Researcher: A tryptophan sits amid the helices, loops and short strand of this site on the Cys-tRNA(Pro)/Cys-tRNA(Cys) deacylase from Hoyosellaceae.

The target is: MTSPHINVLRAVDATGVNVAIHDHELFESPIRSPQDFADALGYQLSRITKAVFLRSKSSGHYAVAVCAMDRKLDFAAIADGLHQSTRMEVASAEELDRVVGYPKNGVSPLGLPSDVAVVVDEALLAESTVLIGGGAAGVELELAPADLVWASGARVAQIGVTS

The starting minibinder, 79 residues long, is: DIEELDEIIDELRELGMEIKDPEEAREFREMPLEIQKLIVGNKGSEEDKKELLRKVREILDEMEEKFPEEMKRRRRRRR

Predicted starting complex, target first:
Amino acid sequence: MTSPHINVLRAVDATGVNVAIHDHELFESPIRSPQDFADALGYQLSRITKAVFLRSKSSGHYAVAVCAMDRKLDFAAIADGLHQSTRMEVASAEELDRVVGYPKNGVSPLGLPSDVAVVVDEALLAESTVLIGGGAAGVELELAPADLVWASGARVAQIGVTS
Amino acid sequence: DIEELDEIIDELRELGMEIKDPEEAREFREMPLEIQKLIVGNKGSEEDKKELLRKVREILDEMEEKFPEEMKRRRRRRR
């Protein structure tokens, strides 16, 4: 059984939000993709999120942007939502490891260092619950999108575009 | 002003984290989120900004009525 990263668990505890923990290993069928995960839960892909670790080209500040798996991130909109003067860019794998310490396939918007901003796509607020990374590969948290915003301290913006 | 809204959201989140009663805390949380939804809906025109600020004032007034002790602490922090 895979547990969420301790920093994610601490964030859940500190903010009092309710989550359901989903360990991919406990599913009857193998989970090899976000679509497999959505199918196993009986959810649309729009409830499965992706989190991307970004850096501002102008300031060097870091952020995590969250949107539904079936959308593309609009990096200019992310910059606008975070009051950055230039477009955000994907931070390197080395930066992710050093600054955050989550694996790339398990990035969570929860439990981040206080100087890492979070921005959440407004479209997620229309879902009853969403799935976010647990800070570790193969484990995700299910929670209400309002609780995601609360627990992460996220700004809400229109940052996901339909593809 | 618009930049002050980000500070207000952060302040309200901090105040809400201090609420011990779970039901009261849950009710409090929804109001900063409503402010964020209003900001997202703003088109940036002068008229849109005035309407945004009016609606945010209404939310803050409601919070003063529902959470007078919490909002009193906010006023002390702002002087």
């Amino acid at each position: 059984m895979t547990s969420p990263h301790i920093n994610v668990l601490r964030a859940v505890d500190a903010t009092g939000v309710n989550v359901a923990i989903h360990d991919h290993e406990l599913f009857e069928s193998p989970i090899r993709s976000p679509q497999d995960f959505a199918d196993a839960l009986g959810y649309q892909l729009s409830r499965i999120t992706k989190a991307v670790f970004l850096r501002s080209k102008s300031s060097g500040h870091y952020a995590v942007a969250v949107c539904a798996m079936d959308r593309k991130l609009d990096f200019a909109a992310i910059a606008d939502g975070l009051h950055q003067s230039t477009r955000m860019e994907v931070a390197s794998a080395e930066e992710l490891d050093r600054v955050v310490g989550y694996p790339k396939n398990g990035v969570s918007p929860l439990g981040l260092p206080s100087d890492v901003a979070v921005v959440v796509d407004e479209a997620l607020l229309a879902e009853s619950t969403v799935l976010i990374g647990g800070g570790a590969a193969g484990v995700e948290l299910e929670l209400a999108p309002a609780d995601l915003v609360w627990a992460s301290g996220a700004r809400v913006a229109q940052i996901g575009v339909t593809s | 002003d618009i930049e002050e809204l980000d500070e207000i959201i952060d302040e309200l989140r901090e105040l809400g984290m201090e609420i011990k009663d779970p039901e009261e805390a849950r009710e409090f949380r929804e109001m900063p989120l409503e402010i964020q939804k209003l900001i997202v809906g703003n088109k940036g025109s002068e008229e849109d900004k005035k309407e945004l600020l009016r609606k945010v004032r209404e939310i803050l007034d409601e919070m003063e009525e529902k959470f007078p002790e919490e909002m009193k602490r906010r006023r002390r922090r702002r002087r």

How do they meet?

Modeller: All the structures and outcomes here are computed, so they are plausible but unconfirmed by measurement. The binder's first helix brings Arg13 and Met17 against that tryptophan, target Trp150, while Asp6 and Asp10 pair with target Arg155. Its second helix contributes Arg29, Leu33, Gln36, Lys37 and Val40.

Researcher: Is binding enhanced by Asp10→Lys + Arg29→Trp in the binder?

Modeller: No, it is predicted to be diminished. Lys10 loses the salt bridge to target Arg155. Trp29 lies against target Val149 and Trp150 but gives up arginine's bridge to Asp147. Either lost charge pair could be responsible. The starting sequence remains the working design.

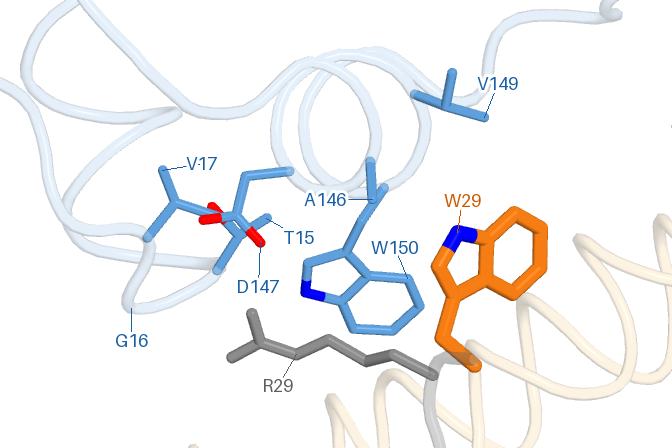
Arg29→Trp, with the old side chain gray, the new one orange and target residues, including Asp147, Val149 and Trp150, blue. Dashes in these pictures mark polar contacts in a single prediction; the text goes by what most predictions agree on, which may be fewer bonds.

Researcher: Would Arg26→Lys + Leu33→Pro hurt the binder's grip?

Modeller: Yes, it should weaken binding greatly. Arg26 only grazes target Asn18, whereas Leu33 fits against the target's nonpolar Leu125, Ala146 and Val149. The variant cannot be placed reliably. Proline lacks a backbone amide hydrogen and may disrupt the second helix, though its effect isn't isolated.

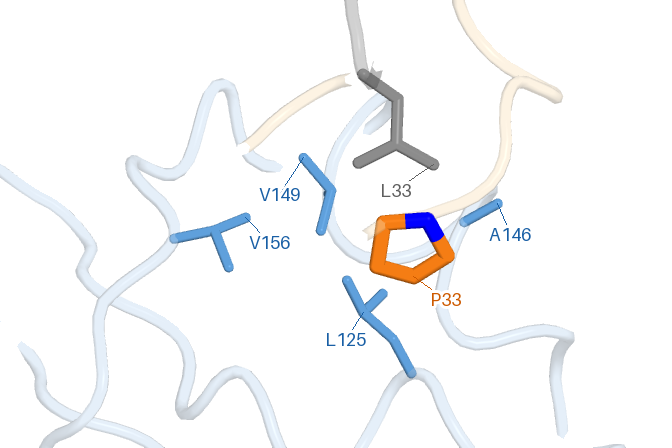
Leu33→Pro, overlaid on the earlier pose, near target Leu125, Ala146 and Val149.

Researcher: Is binding diminished with Asp6→Glu + Ile9→Val?

Modeller: No, predicted binding is enhanced, and both substitutions enter the working design. Glu6 keeps the hydrogen bond to target His83 and salt bridge to Arg155, and now rests against both, though a backbone hydrogen bond goes. Its extra methylene may improve the fit. Val9, like isoleucine, only brushes target Arg155. Elsewhere, binder Glu3 reaches target His83, and binder Gln36 loses its hydrogen bond to target Val156.

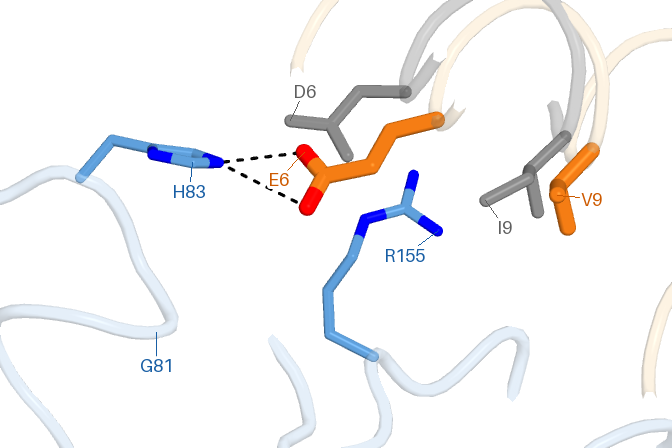
Asp6→Glu + Ile9→Val beside target Gly81, His83 and Arg155.

Researcher: Does Arg13→His + Met17→Leu enhance binding?

Modeller: No, modelled binding is sharply diminished. Arg13 hydrogen-bonds to the target backbone at Trp150 and Ala151 and touches Gly153; the shorter histidine holds only Trp150. Leu17 keeps target Trp150 but loses Thr15, and binder Leu33 leaves target Leu125. Together, these losses may explain the drop.

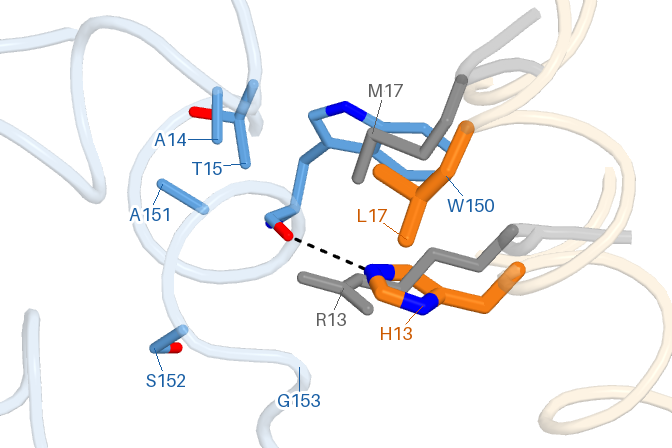
Arg13→His + Met17→Leu near target Thr15, Trp150, Ala151 and Gly153.

Researcher: Would Arg13→Trp + Gly16→Met loosen the binder's hold?

Modeller: Yes, much weaker binding is expected, with no dependable bound arrangement. Tryptophan probably cannot reproduce arginine's hydrogen bonding to the target backbone, and methionine adds bulk where binder Gly16 just skims target Trp150. Either could spoil the fit.

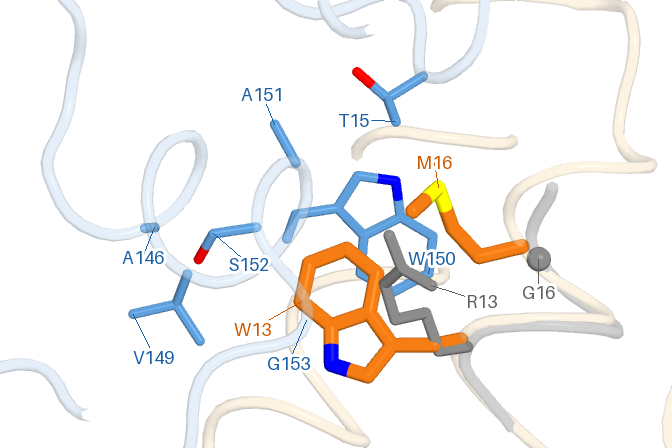
Arg13→Trp + Gly16→Met, overlaid on the earlier pose, near target Thr15, Trp150 and Ala151.

Researcher: Is binding diminished with Ile2→Leu + Val40→Pro?

Modeller: Yes, severely in the prediction, and the binder's placement becomes uncertain. Ile2 hardly meets target His83, but Val40 nestles against target Glu122, Val156 and Gln158. Proline distorting the second helix is the likelier cause, although the substitutions aren't separated.

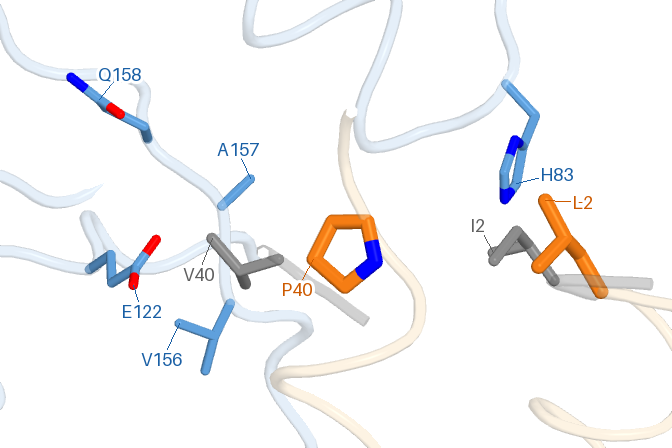
Ile2→Leu + Val40→Pro with target His83, Glu122, Val156 and Gln158.

Researcher: Is binding enhanced by Asp10→Ala + Gln36→Phe?

Modeller: No, computed binding falls steeply, and no trustworthy complex emerges. Alanine removes the charge facing target Arg155. Phenylalanine replaces an amide that hydrogen-bonds to the backbone of target Ala154 and lies against Val156. That exposed backbone probably suits a polar partner better than a bulky ring.

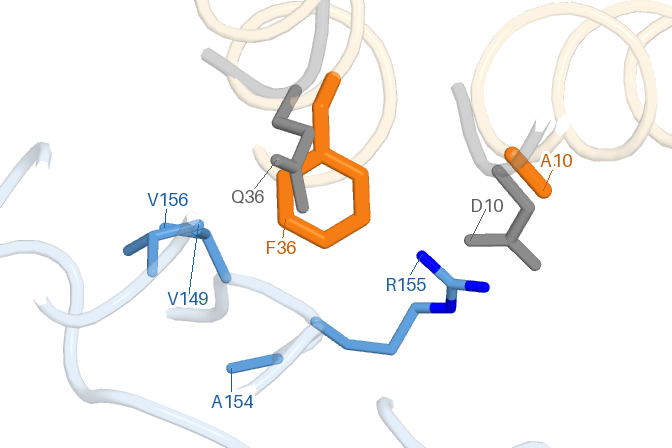
Asp10→Ala + Gln36→Phe, overlaid on the earlier pose, near target Ala154, Arg155 and Val156.

Researcher: Would Gly16→Phe + Leu33→Val hurt the grip?

Modeller: Yes, it should weaken it badly. There is no reliable pose to inspect, but phenylalanine may crowd target Trp150, which glycine scarcely reaches. Valine, shorter and less suited to helices than leucine, may also fall short of target Leu125 and Ala146.

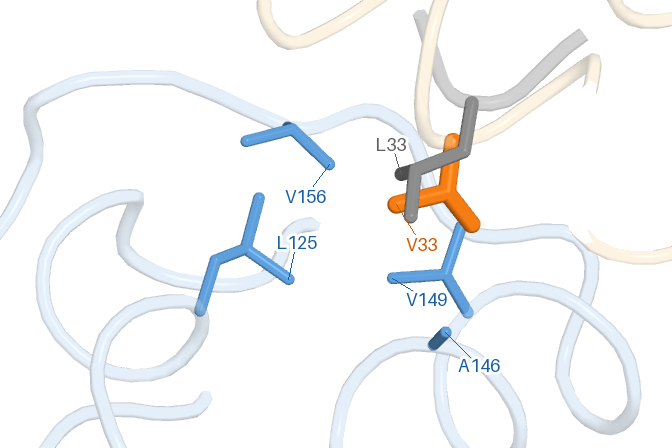
Leu33→Val facing target Leu125, Ala146 and Val149.

Researcher: Does Asp48→Ser + Arg79→Gln diminish binding?

Modeller: No, it is predicted to enhance it, so both join the working design. Position 48 is in the binder's third helix and 79 at its tail, and neither steadily touches the target before or after. Binder Gln36 regains its hydrogen bond to the backbone of target Val156, while binder Glu6 loses its salt bridge to target Arg155. These contacts don't clearly explain the gain.

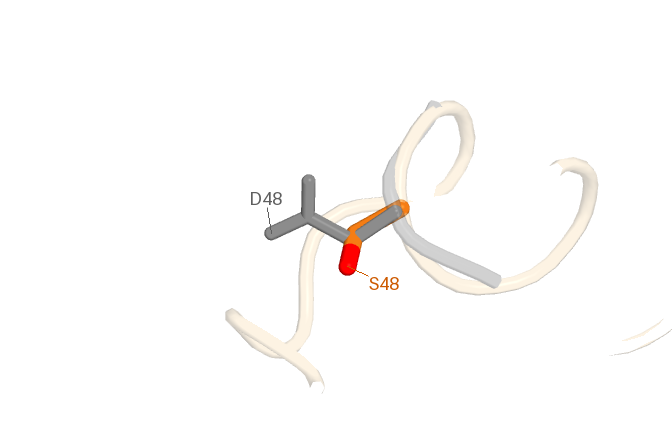
Asp48→Ser, with no target residue close enough to draw.

Researcher: Is binding enhanced by Arg13→His + Glu47→Ile?

Modeller: No, modelled binding is essentially unaltered, and neither is kept. His13 loses the hydrogen bond to target Ala151 but retains Trp150 and, this time, Gly153. Position 47, in the third helix, stays off the interface, and binder Leu33 loses target Val149. Histidine therefore seems tolerable in some settings, so the earlier drop can't be pinned on it alone.

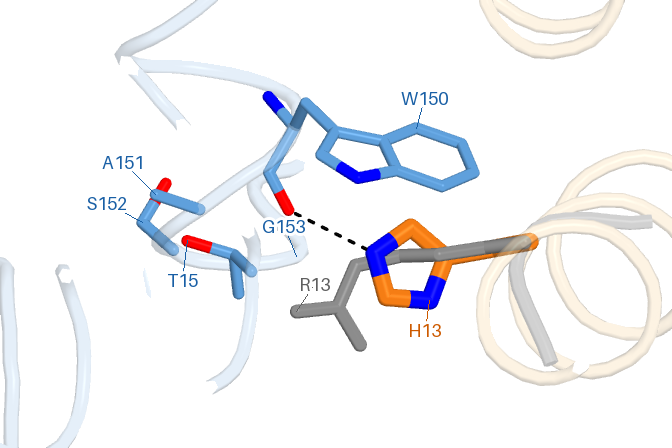
Arg13→His beside target Trp150, Ala151 and Gly153.

Researcher: Would Leu12→Val + Gln36→Asn weaken the hold?

Modeller: Yes, the expected loss is large. Val12 gives up a faint contact with target Trp150, which binder Phe28 now leans on. Asn36 still touches target Val156 but no longer hydrogen-bonds to the backbone there or at Ala154. The same amide on a shorter stalk apparently cannot reach, though Val12 may contribute too.

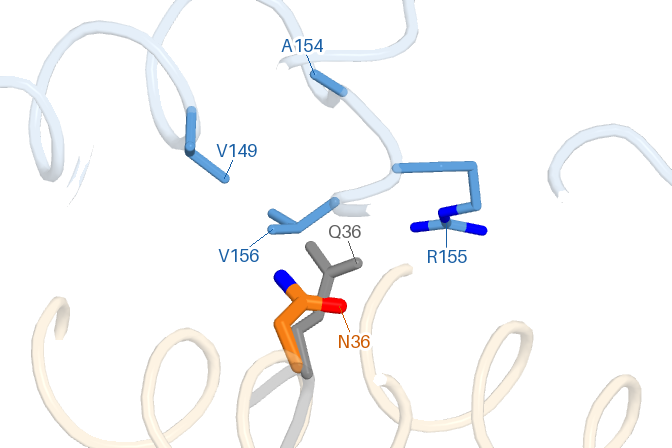
Gln36→Asn near target Ala154, Arg155 and Val156.

Researcher: Is binding diminished with Glu3→Met + Phe28→Ile?

Modeller: Yes, predicted binding is diminished. Met3 lies against target His83 as glutamate does, while Ile28, in the second helix, loses phenylalanine's glancing contact with target Trp150. Such small contact changes leave the decline largely unexplained.

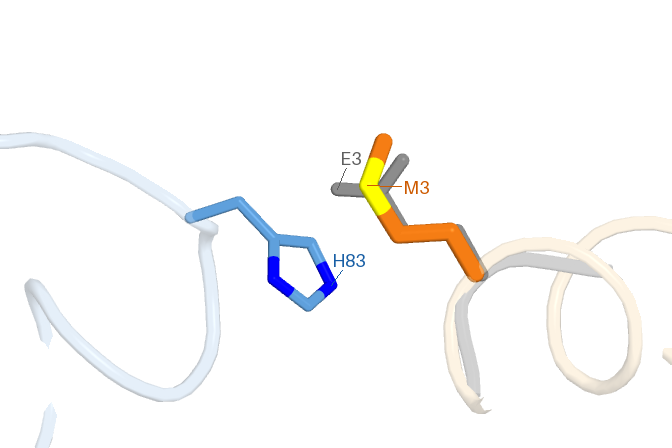
Glu3→Met beside target His83.

Researcher: Does Glu6→Tyr + Arg29→Trp enhance binding?

Modeller: No, computed binding is diminished. Tyr6 stays against target Arg155 but trades His83 for a hydrogen bond to the Val156 backbone. Trp29 meets target Val149 and Trp150, forfeiting the Asp147 salt bridge and a hydrogen bond to the Thr15 backbone. Binder Asp10 and Leu33 lose target Arg155 and Leu125, respectively. New bridges, from binder Glu3 to target Arg155 and binder Arg26 to target Asp147, apparently don't compensate. Both rounds with Trp29 fare worse, suggesting that arginine fits better.

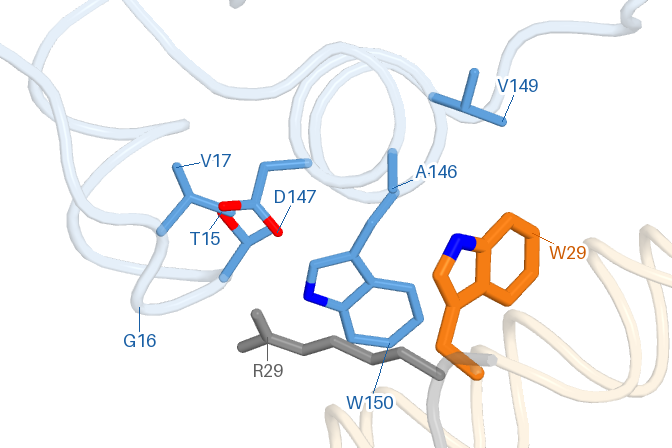
Arg29→Trp among target Thr15, Asp147, Val149 and Trp150.

Researcher: Would Met17→Leu + Ala25→Ser hurt the grip?

Modeller: No, it should improve it, and the working design takes both. Leu17 preserves methionine's contacts with target Thr15 and Trp150, whereas alongside His13 it loses Thr15. Position 25, in the second helix, has no lasting target contact either way, and binder Leu33 loses target Val149. The less flexible leucine might suit this spot when Arg13 is present, but the contacts don't establish which substitution helps.

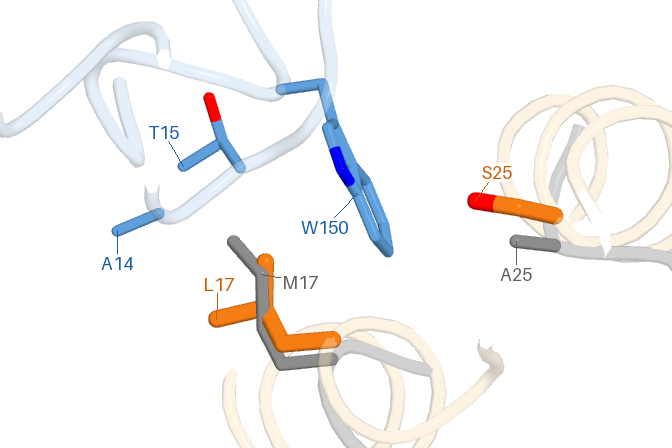
Met17→Leu + Ala25→Ser with target Ala14, Thr15 and Trp150.

Researcher: Is binding diminished with Ile2→Val + Leu53→Tyr?

Modeller: Yes, predicted binding is greatly diminished, with no credible placement. Ile2 only brushes target His83, and Leu53, in the third helix, has no steady target contact, so the interface offers little explanation. The larger, more polar tyrosine might disturb the binder's own fold.

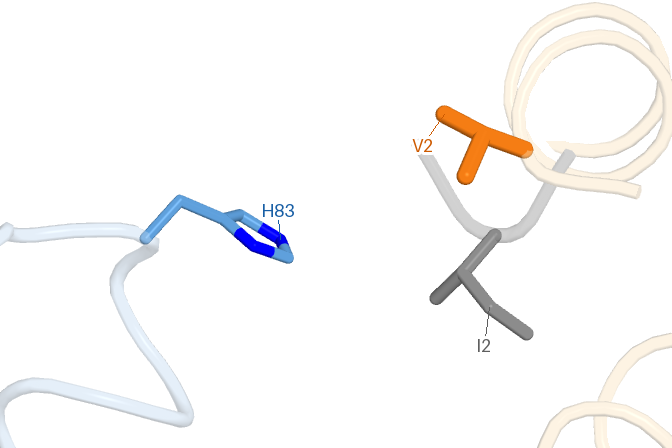
Ile2→Val, overlaid on the earlier pose, near target His83.

Researcher: Which design comes out best overall?

Modeller: The one carrying Asp6→Glu + Ile9→Val + Met17→Leu + Ala25→Ser + Asp48→Ser + Arg79→Gln. It is predicted to bind far better than the start, with a confidently modelled interface.

Its sequence is: DIEELEEIVDELRELGLEIKDPEESREFREMPLEIQKLIVGNKGSEESKKELLRKVREILDEMEEKFPEEMKRRRRRRQ

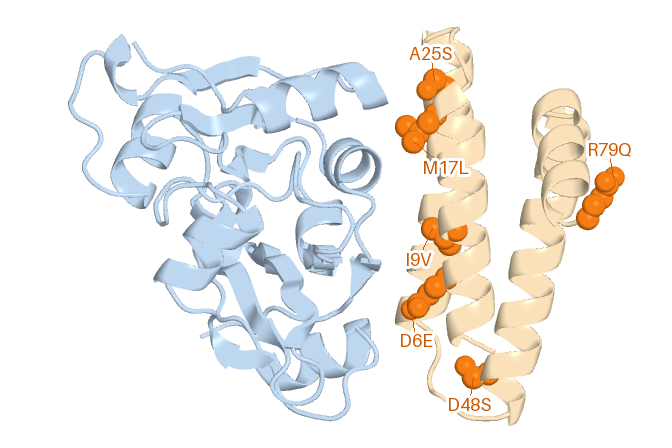
The final complex, with the target pale blue, the binder pale orange and side chains that differ from the start as orange spheres.

Researcher: What does this target want from a binder?

Modeller: The predictions favor acidic residues facing target His83 and Arg155, with glutamate at binder position 6 and aspartate at 10. Around target Trp150, they favor binder Leu17 for nonpolar contact, Arg13 for hydrogen bonds to the backbone, and Arg29, which also pairs with target Asp147. Histidine at 13 seems acceptable only in some contexts.

Further along the second helix, they favor Gln36, long enough to reach the target backbone at Ala154 and Val156, flanked by the binder's hydrophobic Leu33 and Val40.

They disfavor proline in that helix, shorter side chains at binder positions 33 and 36, loss of the acid at 10, and bulky replacements at 13, 16, 29 and 36. Positions away from the interface appear to matter too. Because every round pairs its substitutions, each single-position preference remains an inference.